# Nanobody design against an ANTAR domain

The target was an ANTAR domain-containing protein from Alphaproteobacteria, possibly represented by just one of its domains. The site was largely helical, with charged and polar side chains surrounding a tyrosine and a few other hydrophobic residues.

Target sequence: MVDGLRKDRVKPILETTISRYRAFARLKAELEEARSQLEERKLLDRAKLILMKARNIDEQTAYGLIRRTAMNEKKRLVEIAQSIITAAELLR

Starting nanobody: DVQLVESGGGLVQPGGSLRLSCAYSGSISSISFMDWYRQAPGKERELVAGIDIRKENYADSTNYADSVKGRFTISRDSAKNTVYLQMNSLKPEDTAVYYCNAVLFPGGIPLQYWGQGTQVTVSS

Structure prediction before any mutation:
């Protein structure tokens, strides 16, 4: 009861600070997720183009090959894409 | 833009069955692939079943991970704009959040759309 004025000021300041931290953490997580999705998309497109040129096939068939390989090897699509890109760079 | 909504998840005992649905809407006429992924706690998301929308023959158009072959069946109903995953003989290892995925090629560049996921829990 006696300390109510100081606690009244401390509690609102702490609640505002925690709320701002949570909002910032959410924004950072959303930004990192968006950046990761863009990078994955770029890798998939590069691997697709390599396969299209190397095997003279259309984009959907090339993507289908990446997708099937990922399923068969129990890997993510981007892992297969990166392997294709690395192999193409080594053969240059 | 494409929207995907999964449903049909739940709690089931080992050996049980569930059917997941993925309703798709929006700019759907150029969807090339519809896939199901799953992600168990602490593990990476994995592709478990998929369908190539362009192919007319189901045997040529569907693919399954070895871990689900013979137990899971992917199918579609074009009139309802829905893809299904029939899951039979469920095991505890099938416990995961299941995600529907659609792939398009605007301008030749692959673009993936994802649903928010549906939880499947296999526990005695």
């Amino acid at each position: 009861m006696v300390d109510g004025l100081r606690k009244d000021r401390v509690k609102p300041i702490l609640e505002t600070t925690i709320s701002r931290y949570r909002a910032f953490a959410r924004l950072k997580a959303e930004l990192e997720e968006a950046r990761s999705q863009l990078e994955e998309r770029k890798l998939l497109d590069r691997a697709k183009l390599i396969l299209m040129k190397a095997r003279n096939i259309d984009e959907q068939t090339a993507y289908g090959l990446i997708r099937r390989t990922a399923m068969n090897e129990k890997k993510r699509l981007v892992e297969i894409a990166q392997s294709i890109i690395t192999a193409a760079e080594l053969l240059r | 833009d494409v929207q995907l909504v999964e449903s049909g998840g739940g709690l089931v005992q080992p050996g049980g069955s569930l059917r997941l649905s993925c309703a798709y809407s929006g700019s759907i006429s150029s969807i090339s692939f519809m896939d199901w992924y799953r992600q168990a706690p602490g593990k990476e998301r994995e592709l478990v079943a998929g369908i190539d929308i362009r192919k007319e023959n189901y045997a040529d158009s569907t693919n399954y991970a070895d871990s689900v072959k013979g137990r899971f069946t992917i199918s579609r109903d074009s009139a309802k704009n829905t893809v299904y995953l029939q899951m039979n003989s469920l095991k505890p290892e099938d416990t995961a959040v299941y995600y529907c995925n659609a792939v398009l090629f605007p301008g030749g560049i692959p673009l993936q759309y994802w649903g928010q996921g549906t939880q499947v829990t296999v526990s005695s």

Every structure was computed rather than measured, as was every judgment of whether binding rose, fell or held steady. Residues are numbered sequentially along each chain, not by an antibody scheme. Each candidate carried substitutions in the binder's complementarity-determining regions (CDRs) and was compared with the running best, initially the starting design.

## Candidate 1

Glycine in place of Tyr58 (CDR2) and serine in place of Pro110 (CDR3) were modeled together and appeared to impair binding severely. Proline had nestled against the target's Leu44, Asp45, Lys48 and Tyr63. Serine hydrogen-bonded to Lys48 but lost that packing, and neighboring CDR3 contacts disappeared. Binder position 58 had no lasting target contact in either form, though glycine may have loosened CDR2.

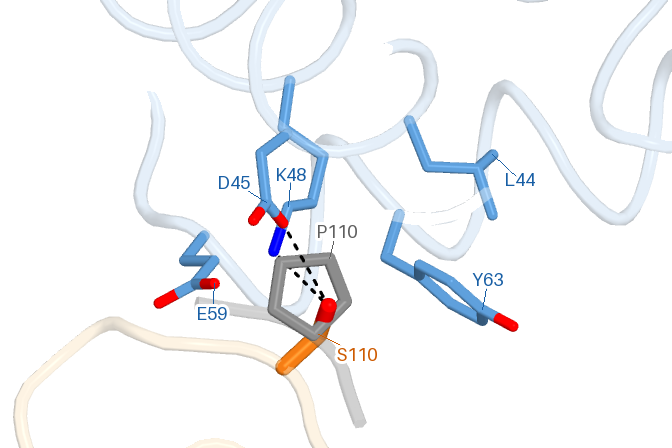
Serine in place of Pro110 near target Leu44, Asp45, Lys48, Glu59 and Tyr63, with the old side chain gray, the new one orange and target residues blue. Each close-up shows one of several predicted models, with close polar atoms joined by dashes; some don't hold up in repeat predictions, and the text doesn't count them.

## Candidate 2

Arginine in place of Gly50 and histidine in place of Arg54, both in CDR2, strongly disfavored predicted binding. No reliable complex emerged. Gly50 had only grazed the target's Arg67 and Met71, where an arginine might bring crowding and charge repulsion. Arg54 had formed a salt bridge to target Asp58, which the shorter, mostly neutral histidine would struggle to keep.

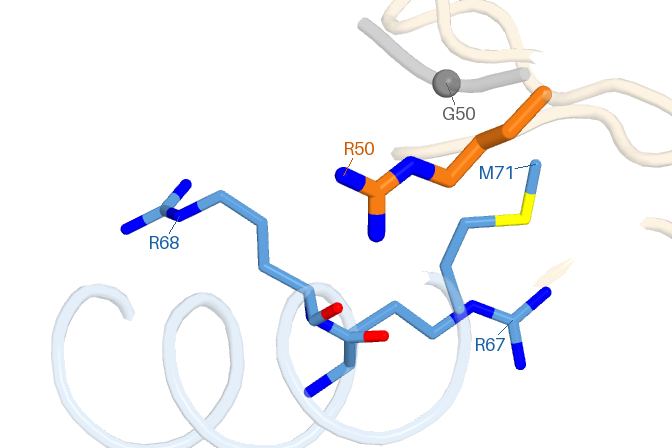
Arginine in place of Gly50, with target Arg67, Arg68 and Met71.

## Candidate 3

Benchmarked against the running best, the variant with arginine in place of Pro106 and serine in place of Pro110, both in CDR3, ranked higher for predicted binding. Ser110 hydrogen-bonded to the target's Asp45 and Lys48 while still packing on Tyr63, a plausible fit for a small hydroxyl between opposite charges. Pro106 had brushed target Arg41, whereas Arg106 found no steady partner. Elsewhere, the binder's Phe33 and Asp52 gained contact with target Gln60, although the Arg54 salt bridge lapsed.

Both substitutions were carried forward. Since candidate 1 also contained Ser110, its setback may have come from Gly58, or serine may have needed Arg106 alongside it.

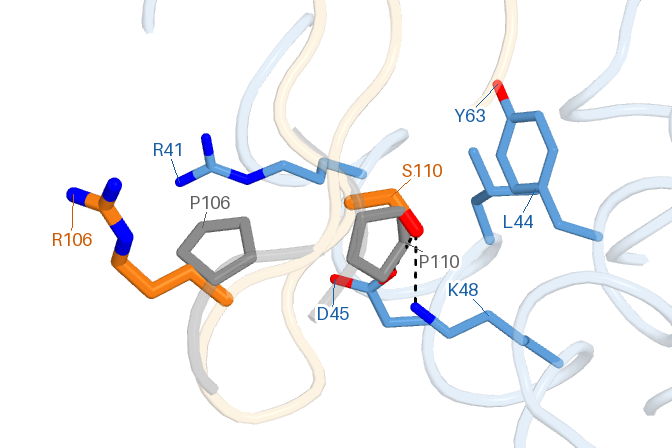
Serine in place of Pro110 and arginine in place of Pro106, with target Arg41, Leu44, Asp45, Lys48 and Tyr63.

## Candidate 4

Predicted affinity with glutamate in place of Asp52 (CDR2) and lysine in place of Leu104 (CDR3) turned out higher. Glutamate kept aspartate's hydrogen bond to target Gln60 and added packing, probably through its extra methylene. The binder's Ser32 and Ile53 backbone also gained hydrogen bonds to Gln60, while Arg54 gave up its own and recovered the salt bridge to target Asp58. Neither residue at binder position 104 steadily touched the target, so the contacts left its contribution unexplained. This candidate became the running best.

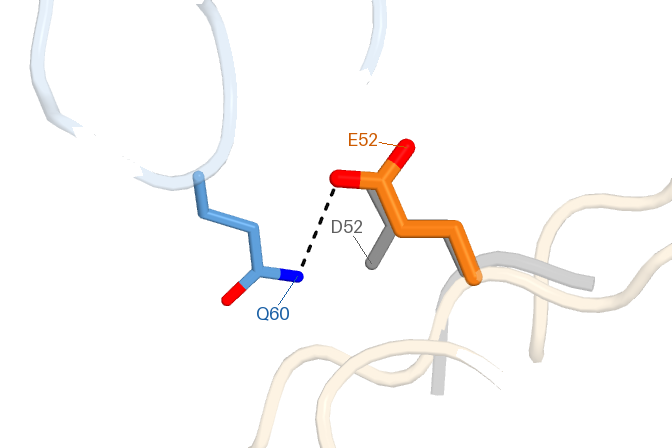
Glutamate in place of Asp52, with target Gln60.

## Candidate 5

Tyrosine in place of Phe33 (CDR1) and glycine in place of Ile109 (CDR3) appeared to impair modeled binding greatly. The complex could not be placed with confidence. Phe33 had lain against the target's Gln60, Tyr63, Gly64 and Arg67, perhaps too snugly to admit a hydroxyl. Glycine also removed the side chain that had packed on target Arg41, so either substitution could have been responsible.

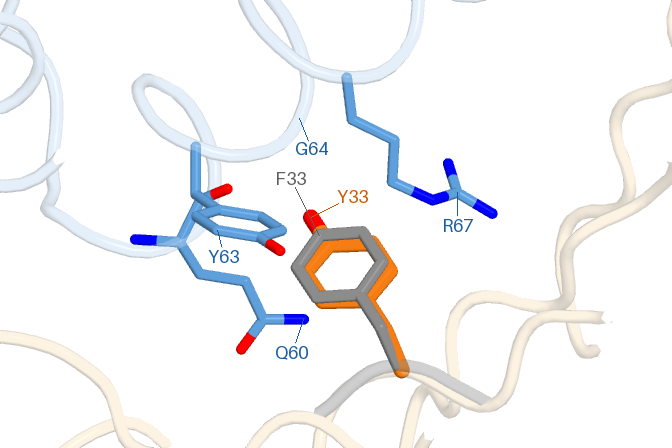
Tyrosine in place of Phe33, laid onto the earlier design's pose, with target Gln60, Tyr63, Gly64 and Arg67.

## Candidate 6

Leucine in place of Ile51 (CDR2) and threonine in place of Ser110 had a roughly neutral influence on predicted binding. Leucine, like isoleucine, only skimmed target Arg67. Threonine preserved serine's hydrogen bonds and added packing on target Leu44, while the binder's Gly108 lost a backbone hydrogen bond to target Glu59. Keeping a small hydroxyl side chain seemed tolerated, and the running best stood.

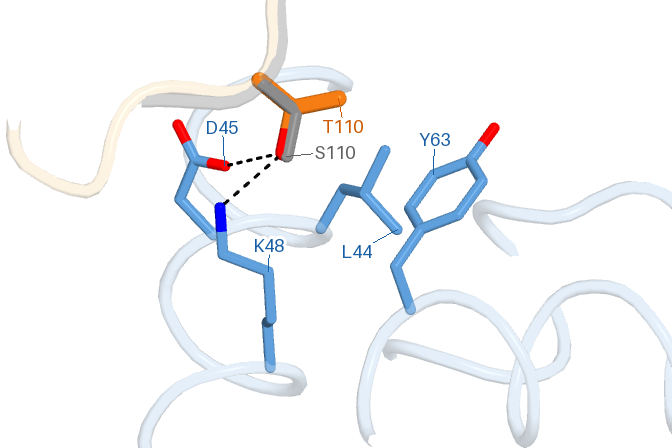
Threonine in place of Ser110, with target Leu44, Asp45, Lys48 and Tyr63.

## Candidate 7

The variant with asparagine in place of both Phe33 and Arg54 ranked below the running best for predicted binding. Of the ring's broad packing, Asn33 retained only the contact with target Tyr63. Asn54 lost arginine's hold on the target's Asp58, Gln60 and Thr61, and the binder's Glu52 lost its hydrogen bond to Gln60. Asparagine was probably too short for either role.

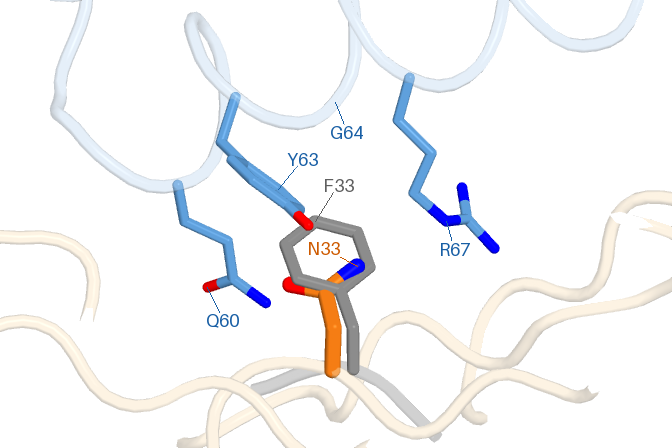
Asparagine in place of Phe33, with target Gln60, Tyr63, Gly64 and Arg67.

## Candidate 8

Computed affinity with leucine in place of both Phe33 and Glu52 came out far lower. No dependable pose was found. Leucine offered hydrophobic bulk, but lacked the flat ring that had rested on the target helix and the carboxylate that had hydrogen-bonded to target Gln60. Greasiness alone apparently did not suffice in at least one of these positions.

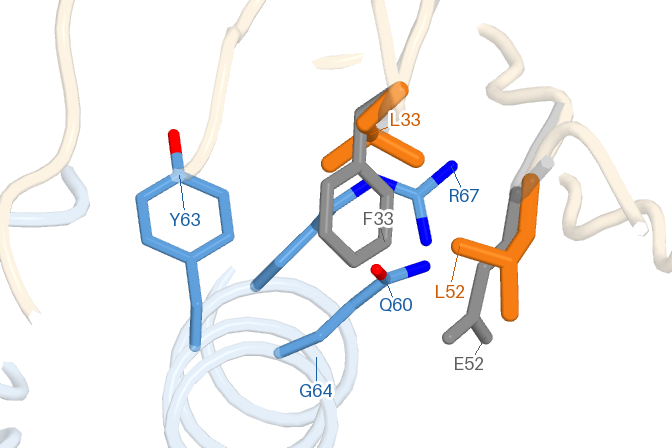
Leucine in place of Phe33 and Glu52, laid onto the earlier design's pose, with target Gln60, Tyr63, Gly64 and Arg67.

## Candidate 9

Modeling leucine in place of Gly108 (CDR3) and asparagine in place of Ser110 suggested impaired binding. Leu108 reached the target's Leu49 and Met52, but glycine's backbone hydrogen bonds to target Lys48 and Glu59 vanished. Asn110 kept the backbone bond to target Asp45 and the packing on Tyr63, without serine's side-chain hydrogen bonds. The new hydrophobic contact seemingly did not repay the polar losses.

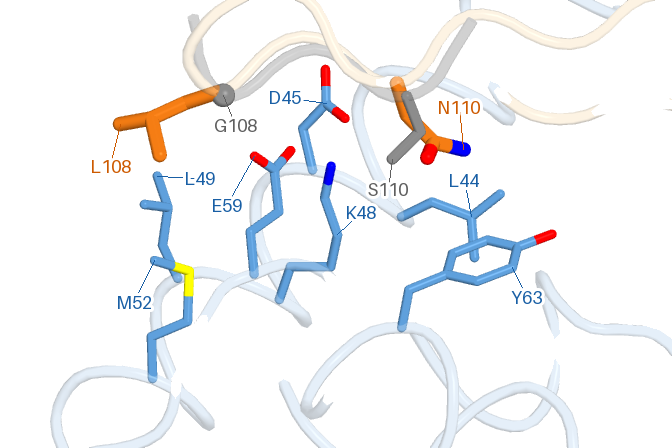
Asparagine in place of Ser110 and leucine in place of Gly108, with target Leu44, Asp45, Lys48, Leu49, Met52, Glu59 and Tyr63.

## Candidate 10

Glutamate in place of Ser110 and tryptophan in place of Gln112, both in CDR3, heavily disfavored predicted binding. The binder's placement became uncertain. Glutamate would have put a negative charge near target Asp45, while tryptophan replaced a hydrogen-bonding partner of target Tyr63 with a much bulkier group. Repulsion and crowding were both plausible causes.

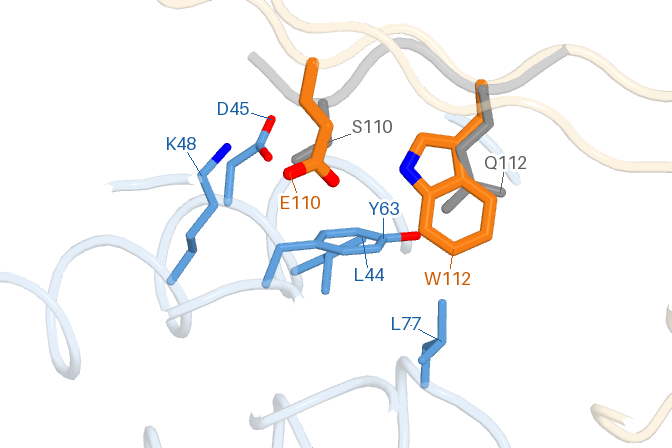
Glutamate in place of Ser110 and tryptophan in place of Gln112, laid onto the earlier design's pose, with target Leu44, Asp45, Lys48, Tyr63 and Leu77.

## Candidate 11

Against the running best, the variant with asparagine in place of Arg54 and arginine in place of Ser110 ranked far lower for computed binding. Arg110 still packed on target Tyr63, but lost serine's hydrogen bonds and sat near the like-charged target Lys48. The binder's Gly108 and Ile109 also shed contacts, and Asn54 again had no steady partner. Both CDR2 and CDR3 thus appeared to lose their grip.

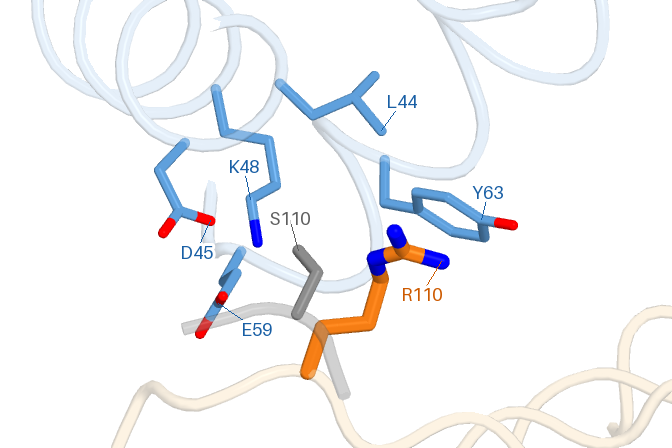
Arginine in place of Ser110, with target Leu44, Asp45, Lys48, Glu59 and Tyr63.

## Candidate 12

Expected affinity with asparagine in place of Asp35 (CDR1) and aspartate in place of Ser110 turned out much lower. No trustworthy pose was obtained. Asparagine removed the charge behind the salt bridge to target Arg67, and Asp110 introduced an acid near target Asp45. Neither charge had now fared well at binder position 110, although a second substitution always clouded the comparison.

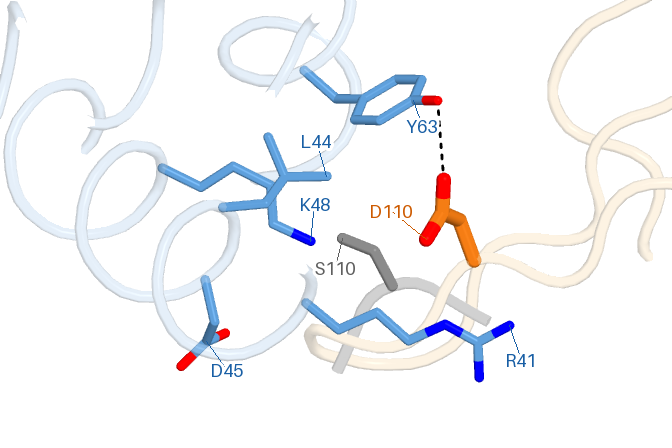
Aspartate in place of Ser110, with target Arg41, Leu44, Asp45, Lys48 and Tyr63.

## Candidate 13

Lysine in place of Arg54 and histidine in place of Gln112 appeared to weaken modeled binding. His112 kept the hydrogen bond to target Tyr63 and added packing, though the binder's Ser110 lost its own packing on that ring. Lys54 made no lasting target contact despite its positive charge. Arginine's reach and broad guanidinium group may therefore have mattered beyond charge alone.

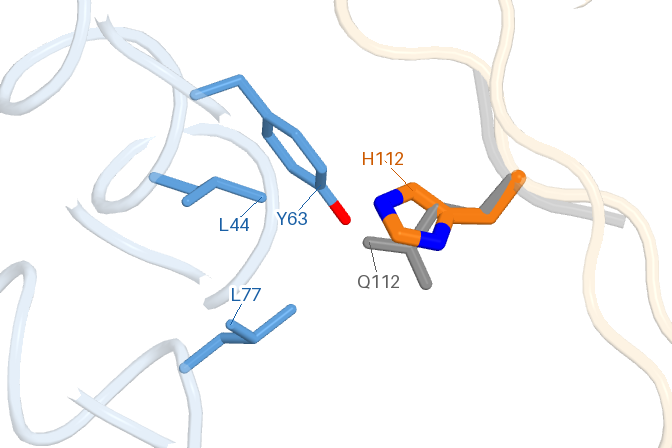
Histidine in place of Gln112, with target Leu44, Tyr63 and Leu77.

## Candidate 14

Phenylalanine in place of Asp35 and asparagine in place of Arg54 sharply disfavored predicted binding. The complex had no convincing arrangement. Together, the substitutions removed the charges that had paired with the target's Arg67 and Asp58. Earlier candidates carrying Asn54 had still yielded poses, which hinted at an additional cost from losing Asp35.

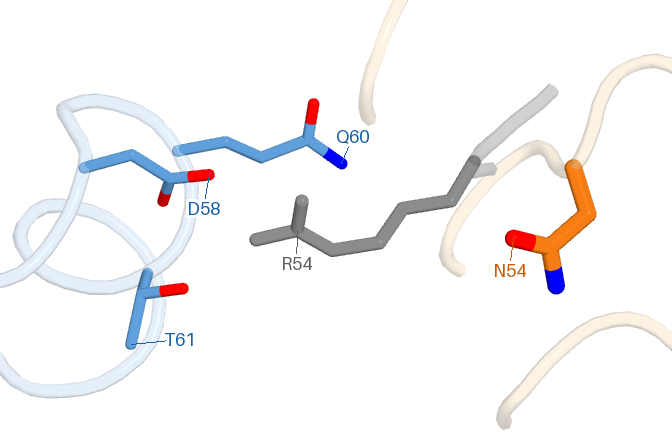
Asparagine in place of Arg54, laid onto the earlier design's pose, with target Asp58, Gln60 and Thr61.

## Candidate 15

The variant with methionine in place of Ser32 and glycine in place of Phe33, both in CDR1, ranked well below the running best for predicted binding. Met32 still packed on target Gln60, but hydrogen-bonded through its backbone instead of a hydroxyl. Gly33 retained none of the ring's contacts, and the binder's Glu52 lost its hydrogen bond to Gln60. The ring may have helped hold its neighbors in position.

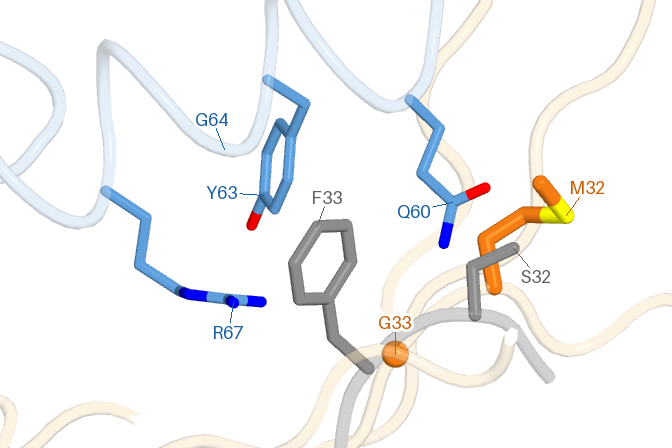
Glycine in place of Phe33 and methionine in place of Ser32, with target Gln60, Tyr63, Gly64 and Arg67.

## Candidate 16

Computed affinity with tyrosine in place of both Gly108 and Ser110 came out far lower. Tyr108 packed on the target's Met52 and Glu59, and Tyr110 on its Arg41, Leu44 and Tyr63. However, the hydrogen bonds made by glycine and serine were gone, as was the binder's Ile109 contact with target Arg41. The rings probably kept the loop from settling close to the helix.

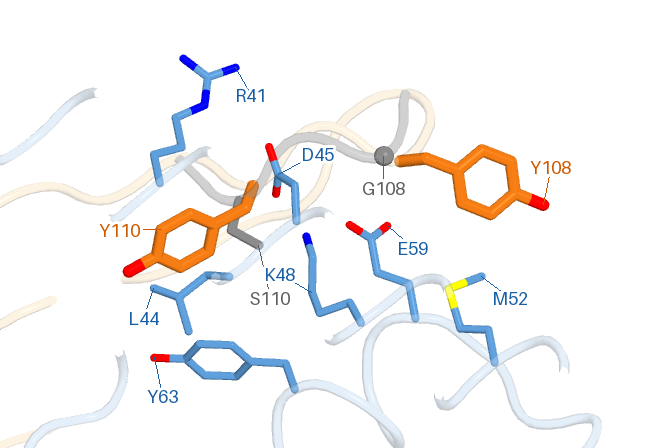
Tyrosine in place of Ser110 and Gly108, with target Arg41, Leu44, Asp45, Lys48, Met52, Glu59 and Tyr63.

## The final design

Candidate 4 was the best overall, carrying Glu52, Lys104, Arg106 and Ser110. It ranked far above the starting nanobody for predicted binding, and its interface was modeled with confidence.

Final sequence: DVQLVESGGGLVQPGGSLRLSCAYSGSISSISFMDWYRQAPGKERELVAGIEIRKENYADSTNYADSVKGRFTISRDSAKNTVYLQMNSLKPEDTAVYYCNAVKFRGGISLQYWGQGTQVTVSS

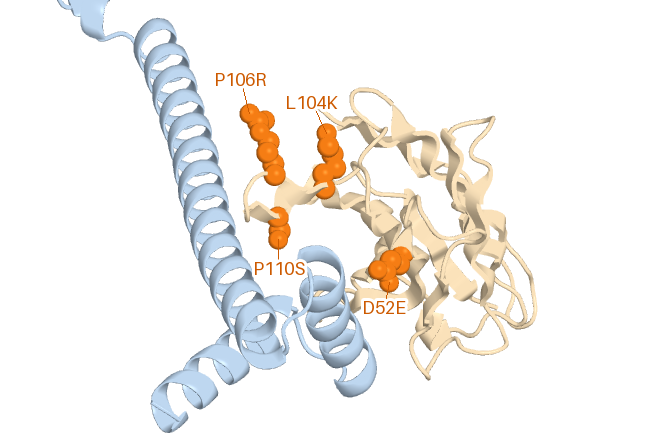
The whole final complex, with the target pale blue, the binder pale orange and side chains that differ from the start as orange spheres.

## What this target wants from a binder

Because substitutions came in pairs, the preferences at individual positions remain inferences. The predictions favored a flat, nonpolar ring at binder position 33, lying across the target's Gln60, Tyr63, Gly64 and Arg67. They also favored polar partners for target Gln60, supplied by the binder's Ser32, Glu52 and Ile53 backbone. Salt bridges flanked this center, joining binder Asp35 to target Arg67 and binder Arg54 to target Asp58.

In CDR3, the predictions favored glycine at 108, with its backbone bonded to the target's Lys48 and Glu59, and serine or threonine at 110, bridging the target's Asp45 and Lys48. The binder's Ile109 packed on target Arg41, while its Val103, Phe105 and Gln112 surrounded target Tyr63. Framework residues Leu47 and Asn63 engaged the target's Arg67 and Met71, and framework Glu44 paired with target Arg76. The binder's Lys104 and Arg106 were retained without any steady contact to explain a benefit.

The predictions argued against replacing the binder's Phe33, neutralizing Asp35, exchanging Arg54 even for lysine, enlarging Gly108, or putting charge or bulk at 110. They did not reward extra hydrophobic packing that came at the expense of the CDR3 hydrogen bonds.